# Redesigning a minibinder against a Flavobacterium DUF4440 protein

The target is a DUF4440 domain-containing protein from Flavobacterium.

Target sequence: MKKLIILIAALTTGIVTAQDKFPETQKELEIKIIALDSLAFEAYNTCDLEKSRTFFTDDVEFYHDKGGISKGCDKLMENMRKHICNGSQKILRKPILSTFEVYPMFGYGAILSGDHEFYIVENGVERKTGTAKFTHLWILENGKWKMSRILSYEHKPAE

Starting binder sequence: ERERERERELRERARRVAEDEELAQKFKDYADDPDESLEGMSDEERELYEYMKNNGLFASLYFDI

The two are predicted to dock like this:
């Protein structure tokens, strides 16, 4: 009885909630994916782990050319907490937008590839720590875009 | 002055960690489970690891997305 009432209310509420559809044009896809990258890395850059989690599938896989493989969203969030967001310093990611390329994946997703830089903030001053190339597979599932595969490669420390 | 020289030395050693697969793996194992990996780390290795962690070098090189 209570669950049936909740299901009916949830269906009604589901109509009101925003659900994304796959963009009709390449230009619209690029705008969408680049905006998603910005939002995801805003959460990363502010160490909002609760928000950051919403951008990954439960089964996300992270492939790092020097760090190895990480599987599952729980592991990814724990590694972010331990190594990126440990409270003594802040790690920032900055995209190099001129390198960004977006490719559709049969209507179920999109690849974003490009270059980005990493910085540490010490006493309010940013210092570049490295550069890398990335490839992200974004999946459109149930009206929500989430990263399912993350490739990070060609890591080079800053000079 | 002496602290500046020590930091430069640690930074140079940190850059070489990426070329030493055994040491890099040891640091990753320690980061994941310090208690389990404690016996595998010398005091000098722990100092280098902490330097890398505190300066974002470890995160930038091994864990960033």
């Amino acid at each position: 009885m209570k669950k049936l009432i909740i299901l009916i209310a949830a269906l009604t509420t589901g109509i009101v909630t925003a659900q994304d559809k796959f963009p009709e044009t390449q230009k619209e896809l690029e705008i969408k994916i680049i905006a998603l990258d910005s939002l995801a890395f805003e959460a990363y850059n502010t160490c909002d782990l609760e928000k950051s989690r919403t951008f990954f599938t439960d089964d996300v896989e992270f492939y790092h050319d020097k760090g190895g493989i990480s599987k599952g969203c729980d592991k990814l969030m724990e590694n972010m907490r331990k190594h990126i967001c440990n409270g003594s310093q802040k790690i920032l990611r900055k995209p190099i937008l001129s390198t960004f390329e977006v490719y559709p994946m049969f209507g179920y997703g999109a690849i974003l590839s490009g270059d980005h830089e990493f910085y540490i903030v010490e006493n309010g001053v940013e210092r570049k720590t490295g550069t890398a190339k990335f490839t992200h597979l974004w999946i459109l599932e149930n009206g929500k875009w989430k990263m399912s595969r993350i490739l990070s490669y060609e890591h080079k420390p800053a000079e | 002055e002496r602290e500046r020289e020590r930091e430069r030395e640690l930074r140079e050693r940190a850059r070489r960690v990426a070329e030493d697969e055994e040491l890099a793996q040891k640091f990753k194992d320690y980061a994941d489970d310090p208690d389990e990996s404690l016996e595998g780390m010398s005091d000098e290795e722990r100092e280098l690891y902490e330097y890398m962690k505190n300066n974002g070098l470890f995160a930038s090189l091994y864990f960033d997305i």

All structures and binding effects described here are computational predictions, not laboratory measurements.

## Mutant 1: Y62→E, I65→M

With Y62→E and I65→M in the binder, predicted affinity falls. Neither this mutant nor the starting design docks reliably, so no contacts explain the difference. The starting design remains the parent sequence.

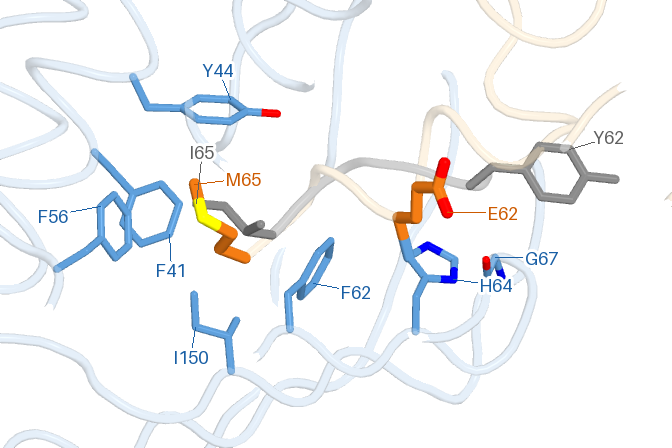
Y62→E and I65→M, with old side chains gray, new ones orange, and target residues, including F41, Y44 and H64, blue. Only one of the repeated predictions is pictured each time, with dashes for its possible hydrogen bonds; the text goes by what most predictions agree on, which may be fewer bonds.

## Mutant 2: Y62→S, F63→N, I65→Q

Y62→S, F63→N and I65→Q together make a poorer predicted binder. Its placement is again uncertain. Turning three bulky, largely hydrophobic side chains polar may simply leave too little surface to bury.

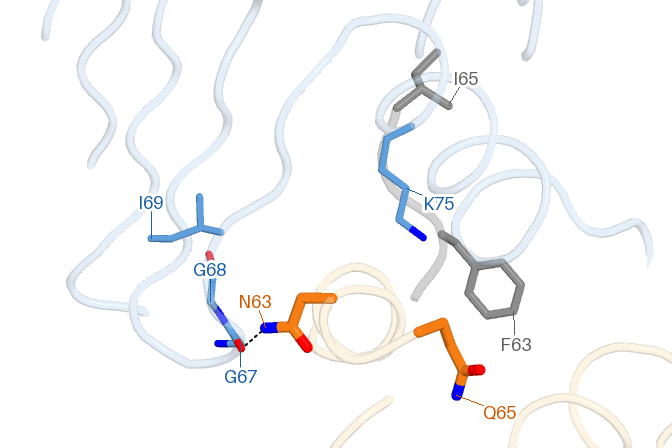
F63→N and I65→Q near target G67, I69 and K75, with the old binder superimposed on the new pose.

## Mutant 3: F63→Y

F63→Y is predicted to boost binding. The binder now settles into a defined position, with Y63 against target N79 and H83. The added hydroxyl plausibly suits these polar neighbors while the ring preserves aromatic contact, although there is no reliable earlier pose for comparison. This becomes the parent sequence.

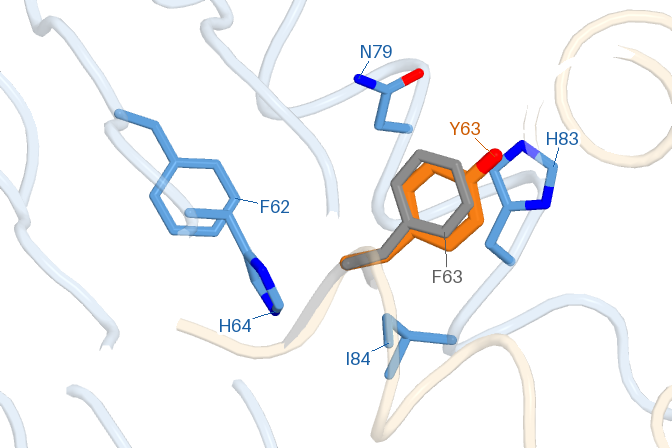
F63→Y beside target H64, N79, H83 and I84.

## Mutant 4: N55→D, D64→Q, I65→Y

Combining N55→D, D64→Q and I65→Y is predicted to destabilize the complex. In the parent sequence, N55 hydrogen-bonds to target R127, D64 hydrogen-bonds to target H64 and H155, and I65 sits in an aromatic pocket formed by target F41, Y44, F56 and F62. The mutant has no dependable placement. Tyrosine may overfill that pocket, but any of the changes could be responsible.

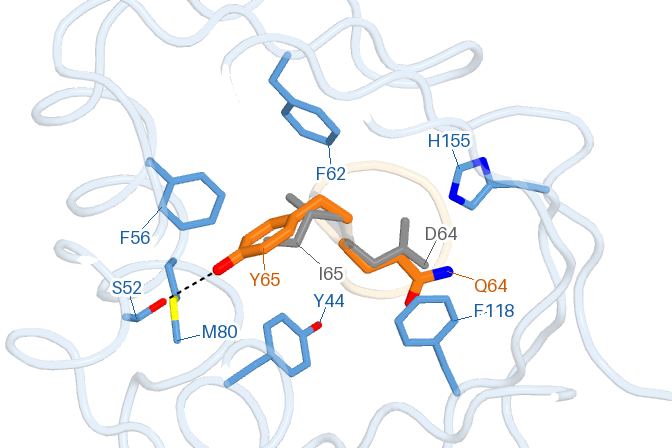
D64→Q and I65→Y with target Y44, F56, F62 and H155.

## Mutant 5: A31→T, Y63→R

Predicted affinity falls sharply with A31→T and Y63→R. Binder A31 only grazes target H83, whereas Y63 rests against both H83 and N79 of the target. Replacing that ring with a flexible, charged chain is the likelier reason the mutant no longer docks convincingly, though threonine may contribute.

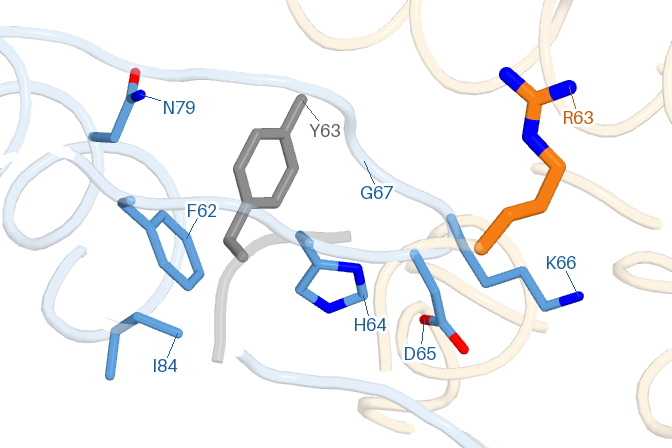
Y63→R, overlaid on the earlier pose, near target H64, N79 and I84.

## Mutant 6: D64→S

D64→S leaves predicted affinity about level. Like aspartate, serine touches target F118 and hydrogen-bonds to target H155. Its link to target H64 becomes a backbone hydrogen bond, and the one to target S152 disappears. A negative charge therefore seems dispensable here, but the parent sequence keeps D64.

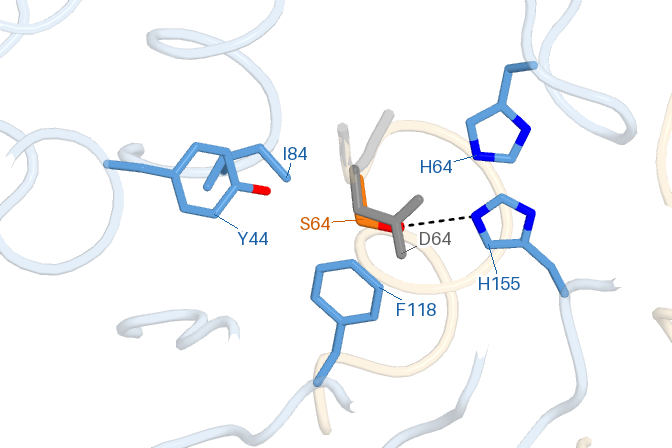
D64→S among target H64, F118 and H155.

## Mutant 7: S60→Q, D64→E

S60→Q with D64→E makes little difference to predicted binding. Binder S60 only skims the surface, while the longer glutamine reaches firmly onto target T129. Glutamate contacts target I91 and F118 but loses aspartate's hydrogen bonds. Gains and losses may cancel, and the pair is not adopted.

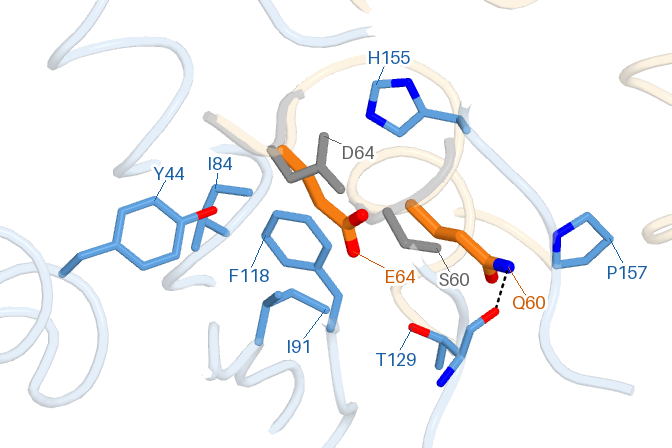
S60→Q and D64→E with target I91, F118, T129 and H155.

## Mutant 8: A14→V, S60→Q, D64→S

With A14→V, S60→Q and D64→S, predicted affinity rises. Valine meets target P157, where alanine has no consistent contact. Binder Q60 lies across target F118, T129 and G130, while S64 maintains hydrogen bonds to target H64 and H155. Elsewhere, binder D32 gains a salt bridge to target K82, and binder R15 releases the target's C-terminal tail.

Since D64→S alone is neutral, the added packing is a plausible explanation, but no single change can take the credit. All three enter the parent sequence.

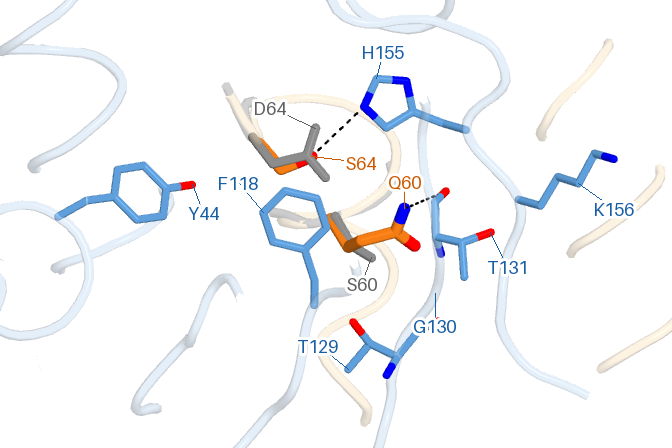
S60→Q and D64→S beside target F118, T129, G130 and H155.

## Mutant 9: L61→I, Y63→G, S64→A

L61→I, Y63→G and S64→A are predicted to diminish binding greatly. In the parent sequence, L61 lies along target H155, K156 and P157. Isoleucine reshapes that side chain, glycine removes the ring facing target H83 and may loosen the helix, and alanine lacks serine's hydrogen-bonding hydroxyl. The mutant cannot be placed reliably, and these effects cannot be separated.

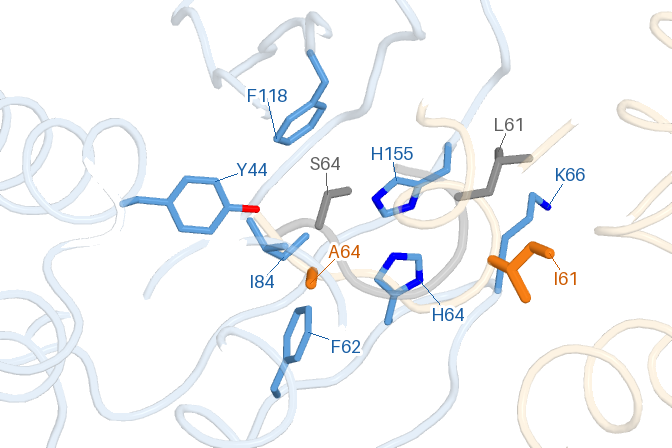
L61→I and S64→A, overlaid on the earlier pose, near target H64, F118 and H155.

## Mutant 10: Y62→F

Predicted affinity holds roughly steady after the binder change Y62→F. Either ring rests against target K66 and G67, suggesting that the hydroxyl adds little. The parent sequence stays as it is.

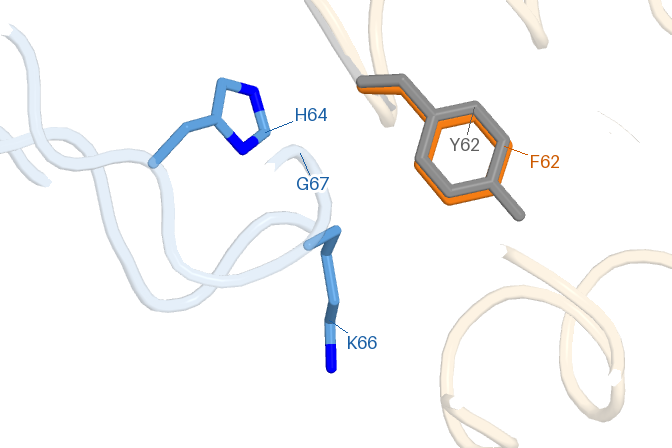
Y62→F next to target H64, K66 and G67.

## Mutant 11: L57→Y, Y62→F

Pairing L57→Y with Y62→F gives a better predicted binder. Leucine touches only target P157, whereas the larger tyrosine spans target P157 and T129. Binder F62 stays against target K66. Because Y62→F alone is neutral, L57→Y probably supplies the gain, perhaps because aromatic rings stack well on proline. Both changes carry forward.

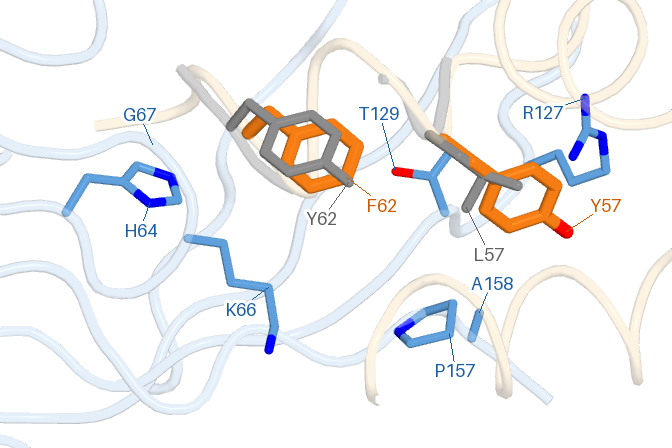
L57→Y and Y62→F with target K66, T129 and P157.

## Mutant 12: I65→H

I65→H is predicted to leave the complex about as stable as before. Histidine contacts the same target residues as isoleucine: F41, Y44, F62 and L76. A backbone hydrogen bond to target Y44 disappears, while binder Q60 gains a bond to the backbone of target K156. The pocket apparently tolerates a small polar ring, but the change is not kept.

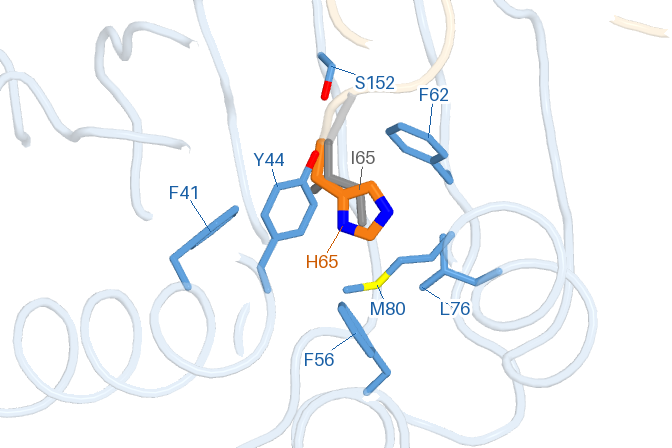
I65→H among target F41, Y44, F62 and L76.

## Mutant 13: K53→D, I65→M

K53→D and I65→M are predicted to stabilize the complex. Methionine retains contact with target F41, Y44 and F62 and trades target L76 for F56 and I150, as might suit a flexible, sulfur-containing chain among aromatic rings. Binder D53 loses lysine's backbone hydrogen bond to target Q89, but nearby binder N55 and G56 gain backbone bonds to target T129. Either change could drive the improvement, and both join the parent sequence.

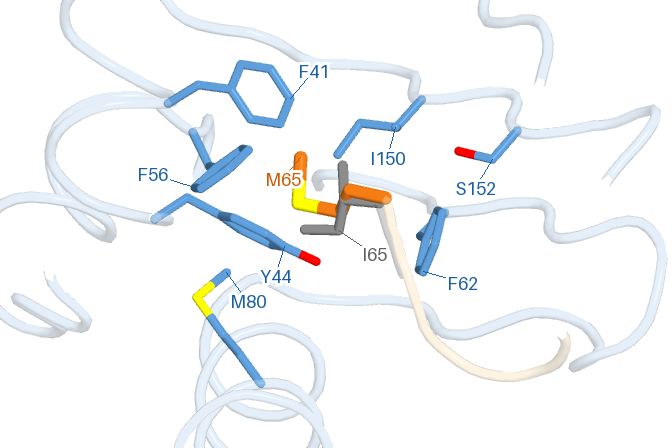
I65→M among target F41, Y44, F56, F62 and I150.

## Mutant 14: N54→Y, N55→V

N54→Y and N55→V yield a much poorer predicted binder. Binder position 54 keeps its backbone hydrogen bond to target Q89. Valine cannot reproduce asparagine's side-chain bond to target R127 and makes a backbone bond instead, while binder positions 55 and 56 both lose their bonds to target T129. This points toward N55→V, although it is not tested alone.

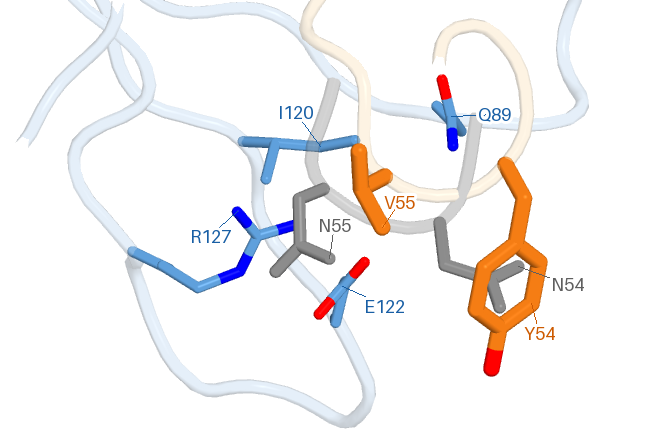
N54→Y and N55→V near target Q89, E122 and R127.

## Mutant 15: R13→A, F27→Y, L61→F

Predicted affinity falls with R13→A, F27→Y and L61→F. Binder positions 13 and 27 make no consistent target contact before or after. Phenylalanine at 61 gains a backbone hydrogen bond to target H64 but gives up leucine's contacts with target H155 and K156. The bonds from binder N55 and G56 to target T129 also vanish, suggesting that the bulkier ring shifts this segment.

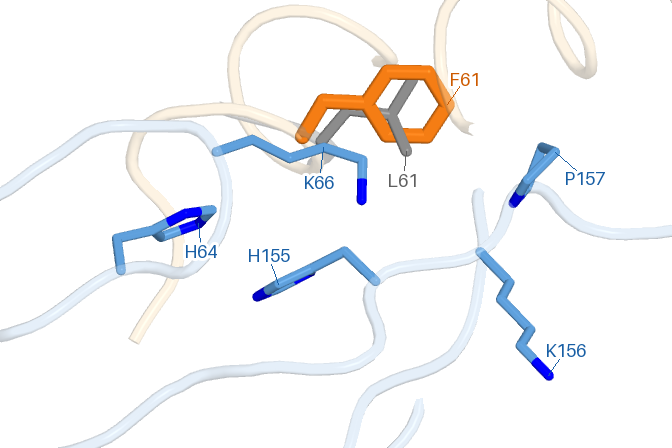
L61→F beside target H64, K66, H155, K156 and P157.

## Mutant 16: A31→V, N54→R, L61→F

A31→V, N54→R and L61→F are predicted to destabilize the complex severely. Binder position 31 stays out of steady contact, and R54 loses the backbone hydrogen bond to target Q89. Binder F61 retains only target P157 among leucine's partners, and the backbone bonds to target T129 again disappear. L61→F is once more a suspect, with the other changes possibly compounding the loss. The parent sequence stands.

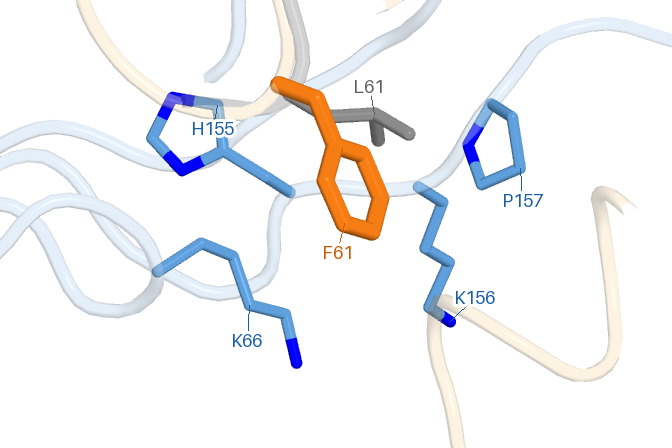
L61→F with target K66, H155, K156 and P157.

## The final design

Mutant 13 is the best overall and a far better predicted binder than the start, with a confidently modelled interface. It carries A14→V, K53→D, L57→Y, S60→Q, Y62→F, F63→Y, D64→S and I65→M.

Final binder sequence: ERERERERELRERVRRVAEDEELAQKFKDYADDPDESLEGMSDEERELYEYMDNNGYFAQLFYSM

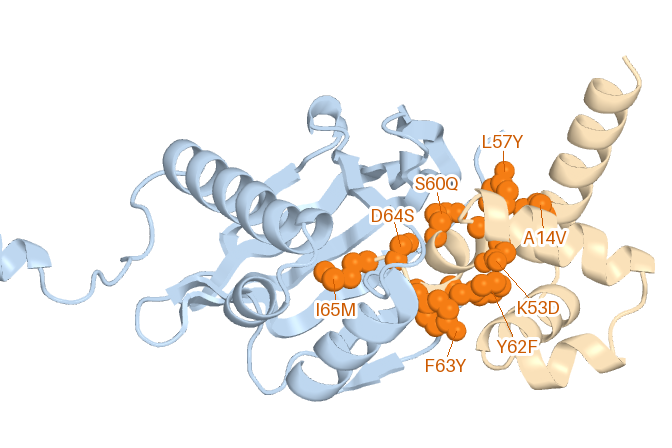
The final complex, with the target pale blue, the binder pale orange and side chains that differ from the start as orange spheres.

## What this target wants from a binder

The predictions favor an interface carried mainly by binder positions 54 to 65. The clearest preference is tyrosine at 63, against target H83, followed by tyrosine at 57, against target P157. Either tyrosine or phenylalanine serves at binder position 62.

Other preferences rest largely on combined changes. At binder position 65, the predictions favor a flexible hydrophobic chain such as methionine for the target's aromatic pocket. Binder position 64 suits a short hydrogen-bonding residue, serine or aspartate, facing target H64 and H155. Leucine at 61 and valine at 14 cover the target's tail around P157, glutamine at 60 reaches target F118 and T129, and asparagines at 54 and 55 accompany hydrogen bonds to target Q89, R127 and T129.

The predictions disfavor combinations that remove the binder's ring at 63, replace its leucine at 61 with isoleucine or phenylalanine, or substitute either of those asparagines.